Student: The target is the YcgL domain-containing protein PputGB1_4120 from Pseudomonas putida.

Target sequence: MKRICSIYKSPRKNEMYLYVLKADGLERVPEGLLPFFGTPMHAFDLVLSPERKLAREDITKVLENLDNQGYHLQMPPAEDEYIEHLPEELLRRNDPV

Starting antibody Fv, numbered sequentially along each chain: VH: QVQLVQSGAEVKKPGASVKVSCKAFGYDFTDNLMHWVRQAPGQGLEWVGWISPKSGHTNYAQKFQGRVTMTRDTSISTAYMELSRLRSDDTAVYYCARGRRSSLGLLGLDYWGQGTMVTVSS VL: DIQMTQSPSSVSASVGDRVTIACRASQSIFMALNWYQQRPGKAPQLLIYAADKLYSGVPSRFSGSGSGTDFTLTINSLQPEDFATYYCQQNFNYPVTFGGGTKLEIK

Modelled complex:
């Protein structure tokens, strides 16, 4: 099933997005989420379907959240995952002698 | 000056329905979501759901899905909650409470009605 | 669902005491935490929103702190009118959920 979705960017955090059904706008977004997200900046509209591939999100999860609660929050990549995950070549420099 | 005035207490038998009203005064009724929260005697607070007076959209806690219907009449600034197939554990005080809908400066439930006692007994 | 756990369930204290009430969320809710006061026989009243913002008209002896999963309500100079039950509430995700309440008794 296809859905017309609006995607909003956060002014507070890069790579944080809010997906909503275009017909509902932001009305279904929880009240406590909006201050965290900041004033949503409309980025674009998109037709989503089960066949659609998203760069960092599972389309099935996005569609489920849109159907069940009317929004989906895409978080930026975890900072600790980037910082604490040393390149494998650096870890191997000190292999046993 | 914001005030929410609810309908009077109700006594119902199991299997019946109840419809509670909440009339808003002192603000533009369509600017804010209206939440419903219940409290069983001697117990804590339980969220039932909300209605948008502007759009008529609703959001219900899963526990009440299929038994609760929230409506509104914007011409008289009144929200309604109807709960069907009542059972004894639905005995509670039911509150309407104003949510605040703004782009940023979100407040919690800042104004509450006086509560409506619904008693379900055989 | 996000579970909200309050502790203690009740506390007795004297006028002038400093009282703290804890609230823990089962997952991060960032700053989306509100506190309510409910006096016996009355509807709840909003005290704190967004974890640490004092609602209009609430005495400055009330304060909120915390973020993520661990939150605290503090009353710095307990007054007789503070006898009530206190609830935390998250509004980050649906369903909206409340803590179990903390009953504050004044000695």
């Amino acid at each position: 099933m296809k859905r017309i979705c609006s995607i909003y960017k956060s002014p507070r955090k890069n790579e944080m997005y809010l997906y909503v059904l275009k017909a509902d706008g932001l009305e279904r977004v929880p009240e406590g989420l909006l201050p965290f997200f900041g004033t949503p900046m409309h980025a674009f509209d998109l037709v989503l379907s089960p066949e659609r591939k998203l760069a960092r999100e599972d389309i099935t999860k996005v569609l489920e959240n849109l159907d069940n609660q009317g929004y989906h929050l895409q978080m930026p990549p975890a900072e600790d995952e980037y910082i604490e995950h040393l390149p494998e070549e650096l870890l191997r420099r000190n292999d046993p002698v | 000056q914001v005030q929410l005035v609810q309908s009077g207490a109700e006594v119902k038998k199991p299997g019946a329905s109840v419809k509670v009203s909440c009339k808003a005064f002192g603000y533009d009724f369509t600017d804010n979501l209206m939440h419903w929260v219940r409290q069983a005697p001697g117990q804590g607070l339980e969220w039932v759901g909300w209605i948008s007076p502007k759009s008529g959209h609703t959001n219900y806690a899963q526990k009440f899905q299929g038994r609760v219907t929230m409506t509104r009449d914007t011409s008289i600034s009144t929200a309604y909650m109807e709960l069907s197939r009542l059972r004894s554990d639905d005995t509670a005080v039911y509150y309407c409470a104003r949510g605040r809908r703004s782009s940023l400066g979100l407040l919690g439930l800042d104004y509450w009605g006086q509560g409506t006692m619904v008693t379900v007994s055989s | 669902d996000i579970q909200m756990t309050q502790s203690p369930s009740s506390v007795s204290a004297s006028v002038g005491d400093r009282v703290t009430i804890a609230c823990r969320a089962s997952q991060s809710i960032f700053m989306a935490l509100n506190w309510y006061q409910q006096r016996p026989g009355k509807a709840p009243q909003l005290l704190i929103y967004a974890a640490d913002k004092l609602y209009s008209g609430v005495p400055s002896r009330f304060s909120g702190s915390g973020s993520g999963t661990d939150f605290t309500l503090t009353i710095n100079s307990l007054q007789p009118e503070d006898f009530a039950t206190y609830y935390c509430q998250q509004n980050f995700n649906y369903p909206v959920t409340f803590g179990g309440g903390t009953k504050l008794e004044i000695k």

Every structure and binding outcome here is computed rather than measured.

The first variant is heavy-chain L104G+L106K. L104 lies against target G38, and L106 against target E31 and P35. What happens?

Tutor: It ranks far lower, with no reliable pose, so the parent sequence stays. Losing hydrophobic contact may be the cause, but the two edits cannot be separated.

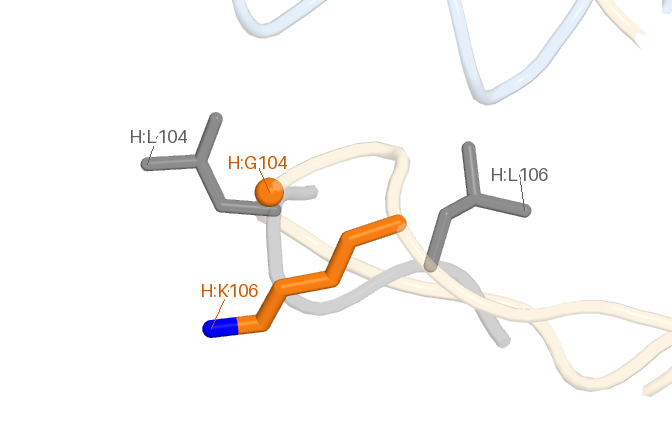
Heavy-chain L104G+L106K, with old side chains gray and new ones orange; target residues, blue elsewhere, are too distant to appear. Only one of the repeated predictions is pictured each time, with dashes for its possible hydrogen bonds; the text goes by what most predictions agree on, which may be fewer bonds.

Student: What about heavy-chain L33T + light-chain F92I? The leucine grazes target E31, and the phenylalanine rests on target L33 and F36.

Tutor: The pair is expected to hurt badly, and the binder's placement becomes uncertain. Isoleucine may cover that hydrophobic patch less well than a ring.

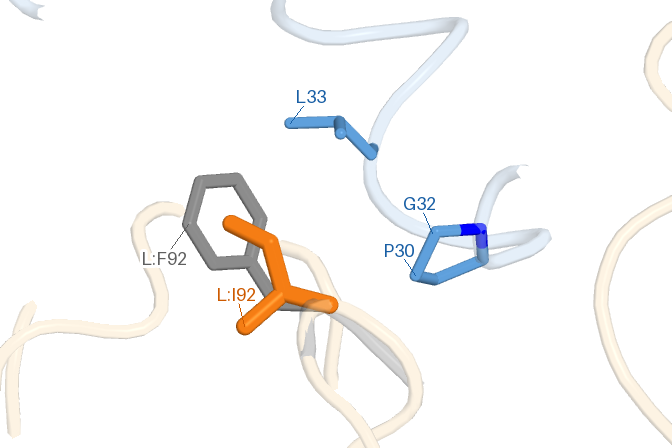
Light-chain F92I with target P30, G32 and L33.

Student: Light-chain N91 makes a backbone-to-backbone hydrogen bond with target G32. How does N91Y fare?

Tutor: It ranks lower. With no dependable pose, the contacts cannot say why.

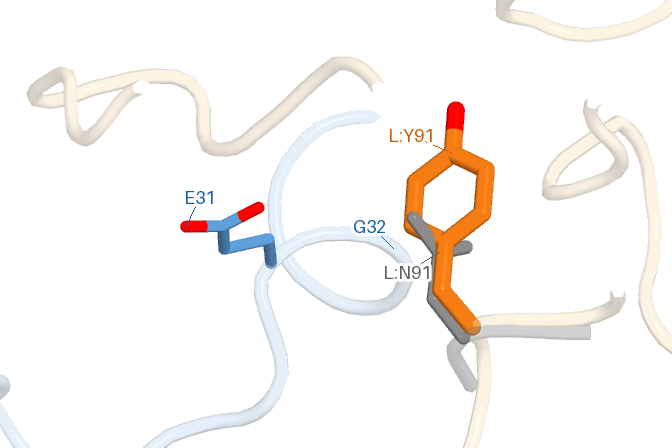
Light-chain N91Y with target E31 and G32.

Student: And heavy-chain G99S+R101H? G99 just reaches target E31, while R101 packs against target E27 and forms a salt bridge with it.

Tutor: They are predicted to be harmless, but a tie leaves the parent sequence unchanged. S99 hydrogen-bonds to target E31, and H101 only skims E27. The salt bridge may be dispensable, or its loss offset.

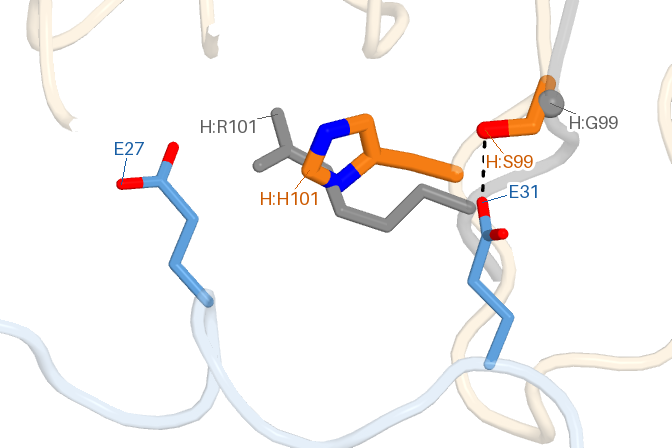
Heavy-chain G99S+R101H with target E27 and E31.

Student: Light-chain N93 hydrogen-bonds to target Y71. What does N93M do?

Tutor: The ranking hardly moves. Methionine only brushes target P30 and Y71, suggesting that the bond adds little.

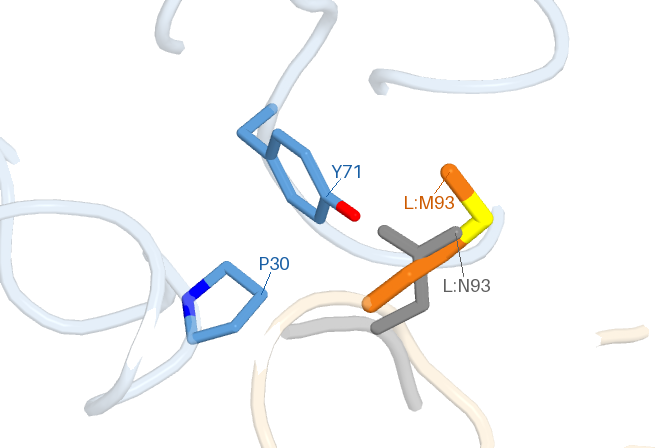
Light-chain N93M with target P30 and Y71.

Student: What of heavy-chain L33I, where leucine lightly touches target E31?

Tutor: That is expected to hurt. Isoleucine touches E31 just as lightly, but heavy-chain H57 loses its hydrogen bond to target E27 and its packing against D24 and R28. Branching near the backbone may disturb neighboring loops, despite new contacts from heavy-chain S102.

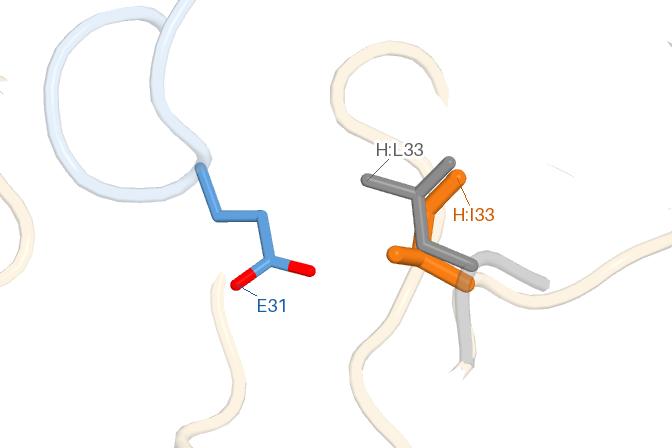
Heavy-chain L33I with target E31.

Student: Light-chain F92 sits against target L33 and F36. How about F92Y?

Tutor: It is predicted to be very harmful, and no trustworthy pose emerges. Only a hydroxyl is added, so the site probably lacks room or a polar partner for it.

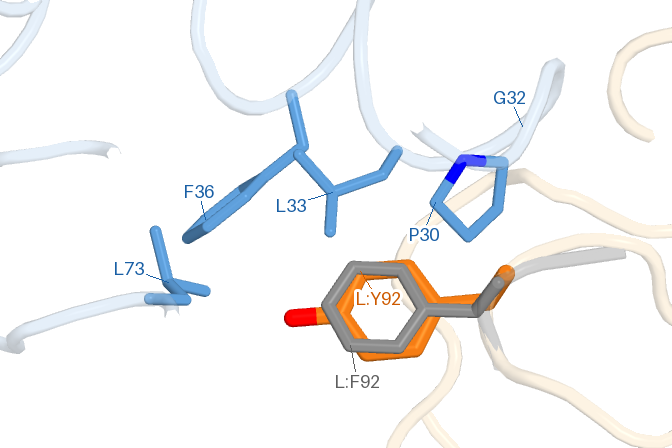
Light-chain F92Y with target P30, G32, L33, F36 and L73.

Student: Next is heavy-chain S52K+R101H + light-chain Y94I. S52 hydrogen-bonds to target E27, and R101 pairs with its charge. Y94 bonds to the target R28 backbone and lies against P30 and Y71.

Tutor: This probably hurts. The pose changes: I94 meets target Q69, H101 rests against E27, and K52 forms a salt bridge with D24 but approaches positive R28. Repulsion and lost tyrosine contacts could both contribute.

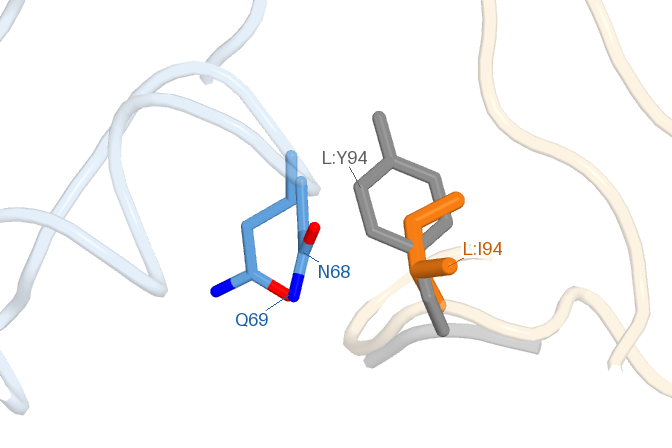
Light-chain Y94I with target N68 and Q69.

Student: What about heavy-chain R101S alone, replacing the arginine paired with target E27?

Tutor: It ranks higher and becomes the parent sequence. Serine makes no lasting contact, but heavy-chain R100 now bonds to the target E27 backbone and packs against E31. A small neighbor may let R100 settle there.

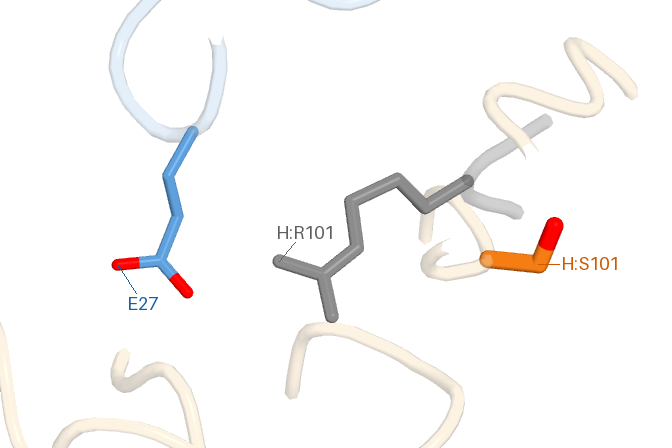
Heavy-chain R101S with target E27.

Student: Now heavy-chain L33K + light-chain V96Y. The leucine skims target E27 and E31, and the valine has no consistent contact.

Tutor: These are expected to help, and both carry forward. K33 packs against target E27 and bonds to its backbone, which heavy-chain R100 releases. Y96 reaches target P30 and bonds to the E31 backbone. Both seem to fill underused space, so neither gets sole credit.

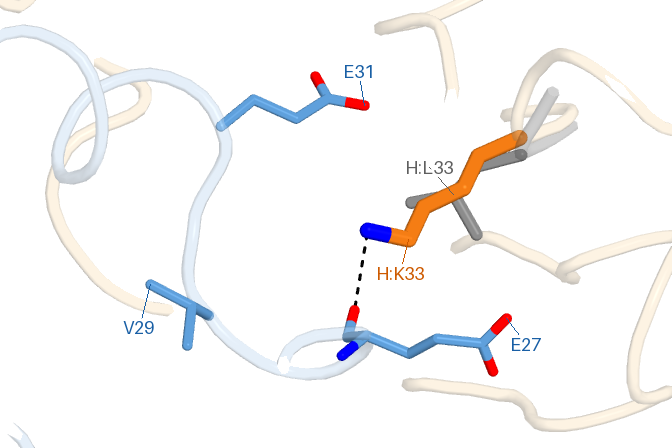
Heavy-chain L33K with target E27, V29 and E31.

Student: How does heavy-chain R100F + light-chain N91H+Y96H do? R100 contacts target E31, N91 bonds to G32, and Y96 engages P30 and E31.

Tutor: It ranks far lower. H91 adds contact with target G32, but F100 disengages and H96 scarcely reaches P30 and E31. Those losses may outweigh a new salt bridge between heavy-chain K33 and target E31.

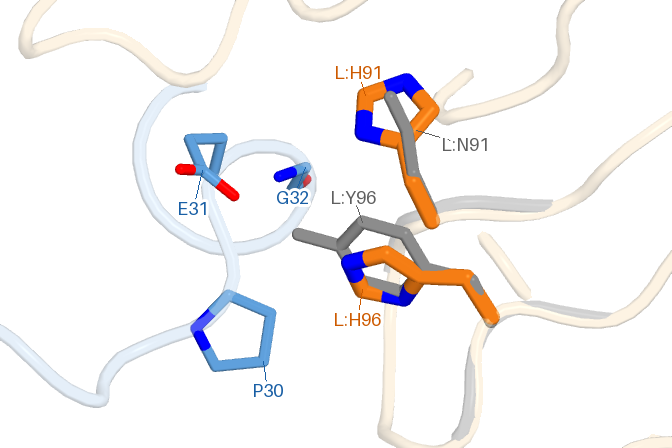
Light-chain N91H+Y96H with target P30, E31 and G32.

Student: Heavy-chain W50 lies against target R28. What happens with W50Q?

Tutor: The edit is predicted to be very harmful. Glutamine holds no stable contact, and hydrogen bonds to target E27 and R28 are lost or rearranged. The broad ring probably supports the arginine and organizes its surroundings.

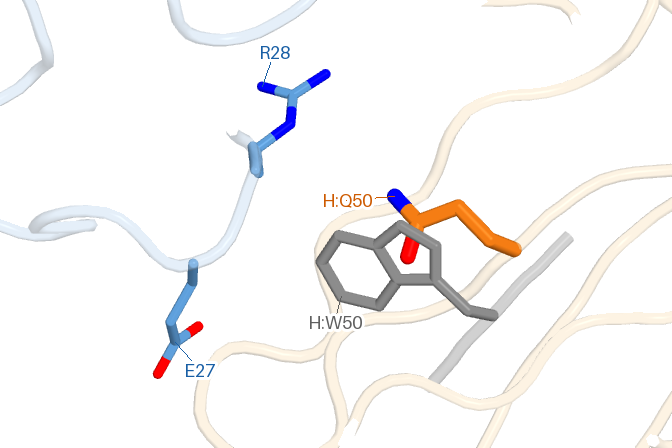
Heavy-chain W50Q with target E27 and R28.

Student: And heavy-chain H57N+G99S + light-chain N91Y? H57 touches target D24 and R28 and bonds to E27, G99 grazes E31, and N91 has its backbone bond to G32.

Tutor: Together they rank higher, giving a new parent sequence. N57 hydrogen-bonds to target D24 and E27, while Y91 keeps the backbone bond and packs against E31 and G32. S99 has no persistent contact. Since N91Y alone ranks lower in the starting sequence, either its surroundings matter or the other edits compensate.

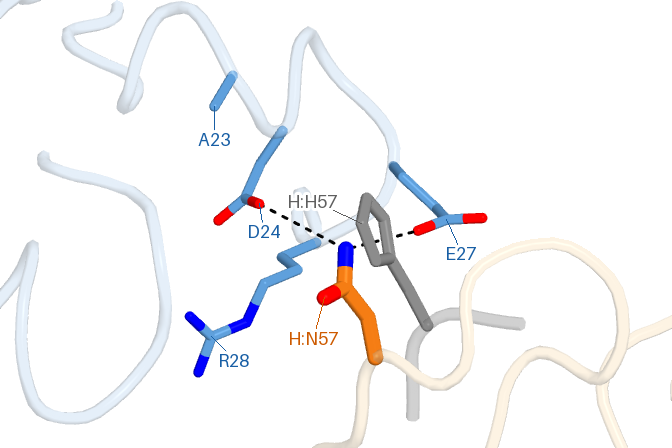
Heavy-chain H57N with target A23, D24, E27 and R28.

Student: Next comes heavy-chain W50D+G105N + light-chain F30M. W50 supports target R28, G105 brushes E31, G32 and P35, and F30 covers P35 and F36.

Tutor: This is expected to hurt severely, leaving no credible pose. Losing tryptophan could be enough, judging by W50Q, so the other edits remain unresolved.

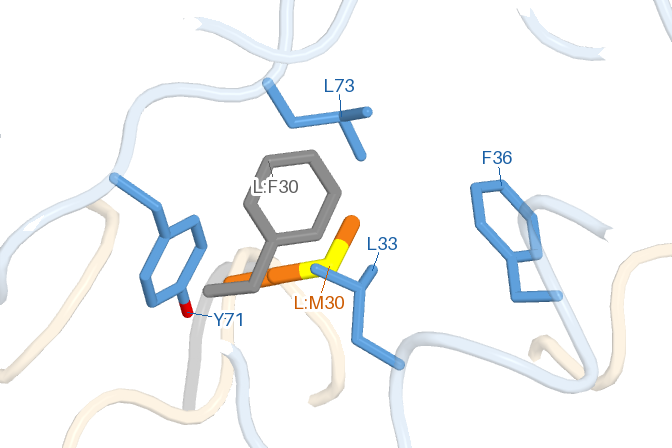
Light-chain F30M with target L33, F36, Y71 and L73.

Student: What about heavy-chain L107S + light-chain N93Q? L107 rests against target E31, and N93 bonds to target Y71.

Tutor: The pair is predicted to be helpful and joins the parent sequence. S107 still meets target E31, while Q93 only grazes P30 and Y71. These contacts do not explain the gain.

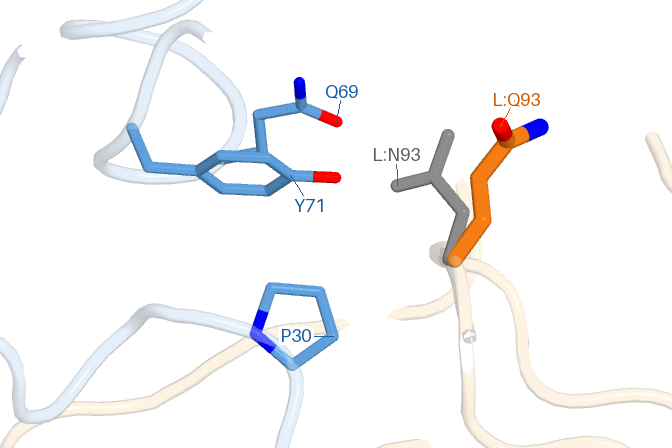
Light-chain N93Q with target P30, Q69 and Y71.

Student: Now heavy-chain K33Q+S55H + light-chain Y91S. K33 bonds to the target E27 backbone and by now forms a salt bridge with E31. S55 bonds to target E27, and Y91 packs against E31 and G32.

Tutor: The variant ranks lower. H55 keeps a bond to target E27 and S91 gains one to E31, but Q33 merely skims E27. Losing the lysine's interactions is a plausible cause, though not an isolated one.

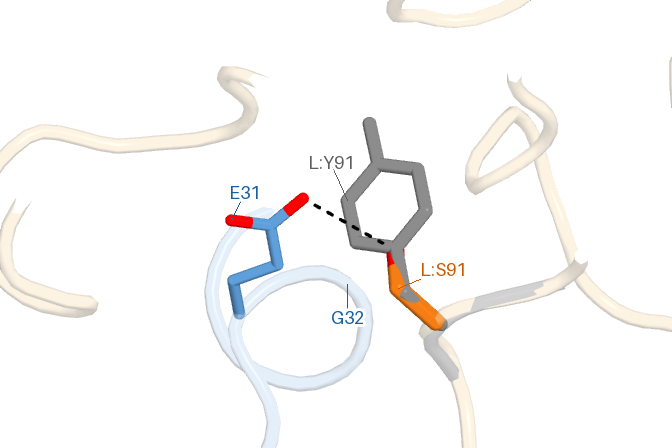
Light-chain Y91S with target E31 and G32.

Student: How about heavy-chain L104G + light-chain Y91N? L104 now just brushes target P35, while Y91 lies against E31 and G32.

Tutor: They are predicted to be neutral and are not kept. The G104 backbone bonds to target R12, N91 retains the G32 contacts, and heavy-chain S99 bonds to E31. Neither large side chain seems essential here, although opposing effects could cancel.

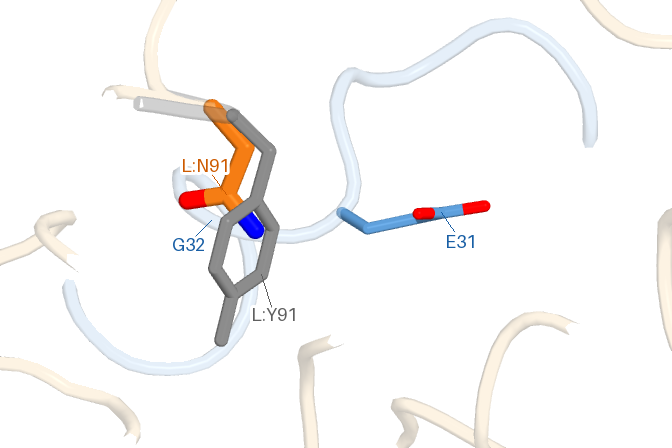
Light-chain Y91N with target E31 and G32.

Student: And light-chain Y91E+Y96W? Y91 contacts target E31 and G32. Y96 packs against target P30 and E31, bonding to both the backbone and side chain of E31.

Tutor: That ranks far lower. E91 keeps the target G32 contacts, but W96 hardly touches P30 or E31. The lost tyrosine bonds may matter, as may placing an acid near target E31.

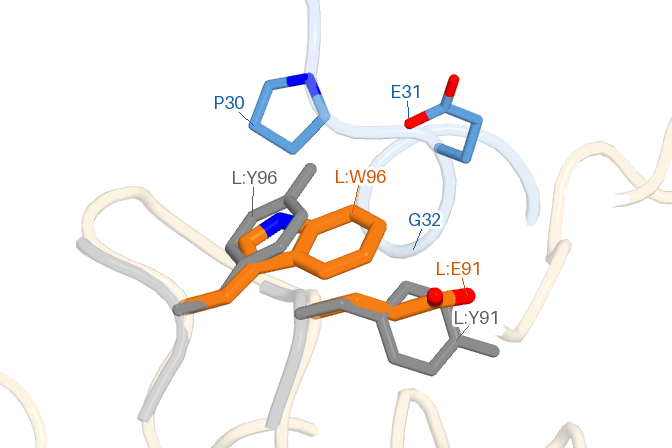
Light-chain Y91E+Y96W with target P30, E31 and G32.

Student: Light-chain F30 covers target P35 and F36. What does F30W do?

Tutor: It ranks about level, so the parent sequence stands. Tryptophan covers the same residues, suggesting that either ring fits.

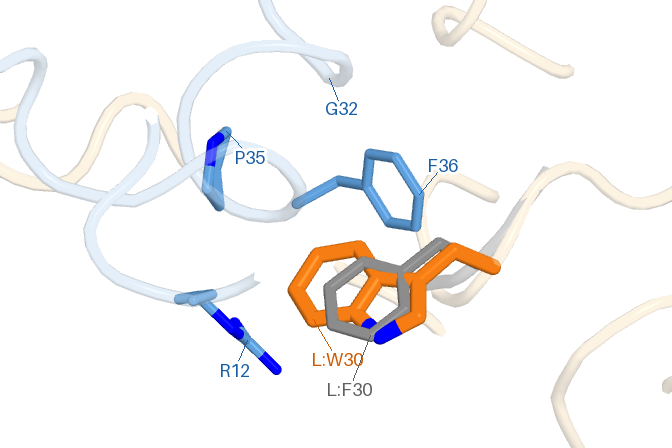
Light-chain F30W with target R12, G32, P35 and F36.

Student: Which sequence is best overall?

Tutor: The one with heavy-chain L33K+H57N+G99S+R101S+L107S and light-chain N91Y+N93Q+V96Y. It ranks far above the start, and its interface is predicted with confidence.

Final sequence: VH: QVQLVQSGAEVKKPGASVKVSCKAFGYDFTDNKMHWVRQAPGQGLEWVGWISPKSGNTNYAQKFQGRVTMTRDTSISTAYMELSRLRSDDTAVYYCARSRSSSLGLSGLDYWGQGTMVTVSS VL: DIQMTQSPSSVSASVGDRVTIACRASQSIFMALNWYQQRPGKAPQLLIYAADKLYSGVPSRFSGSGSGTDFTLTINSLQPEDFATYYCQQYFQYPYTFGGGTKLEIK

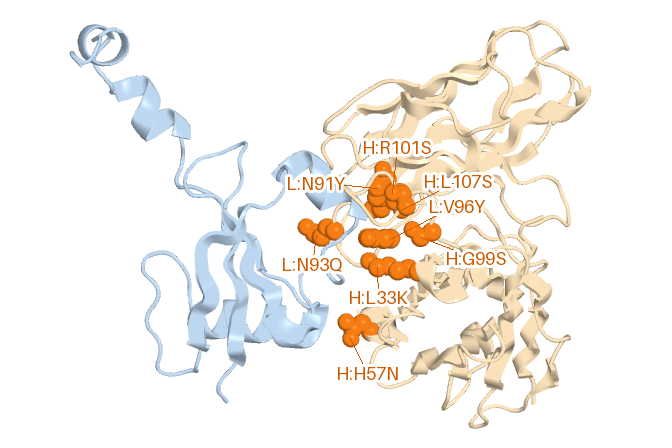
The final complex, with the target pale blue, the binder pale orange and side chains that differ from the start as orange spheres.

Student: What does this target want from a binder?

Tutor: The predictions favor aromatic packing alongside polar partners for the target's acids. Single edits give the clearest support to heavy-chain W50 against target R28 and light-chain F92 against target L33 and F36. Combined edits point to light-chain tyrosines at 94 and 96, around target P30, while light-chain 30 accepts phenylalanine or tryptophan.

Around target D24, E27 and E31, the favored pattern is heavy-chain K33 with small hydrogen-bonding residues at heavy-chain 52, 55 and 57. At heavy-chain 101, serine ranks above arginine despite giving up a salt bridge.

The predictions argue against removing heavy-chain W50, adding a hydroxyl to light-chain F92 or putting isoleucine at heavy-chain 33. More tentatively, they also disfavor replacing light-chain Y96 or placing negative charge beside target E31.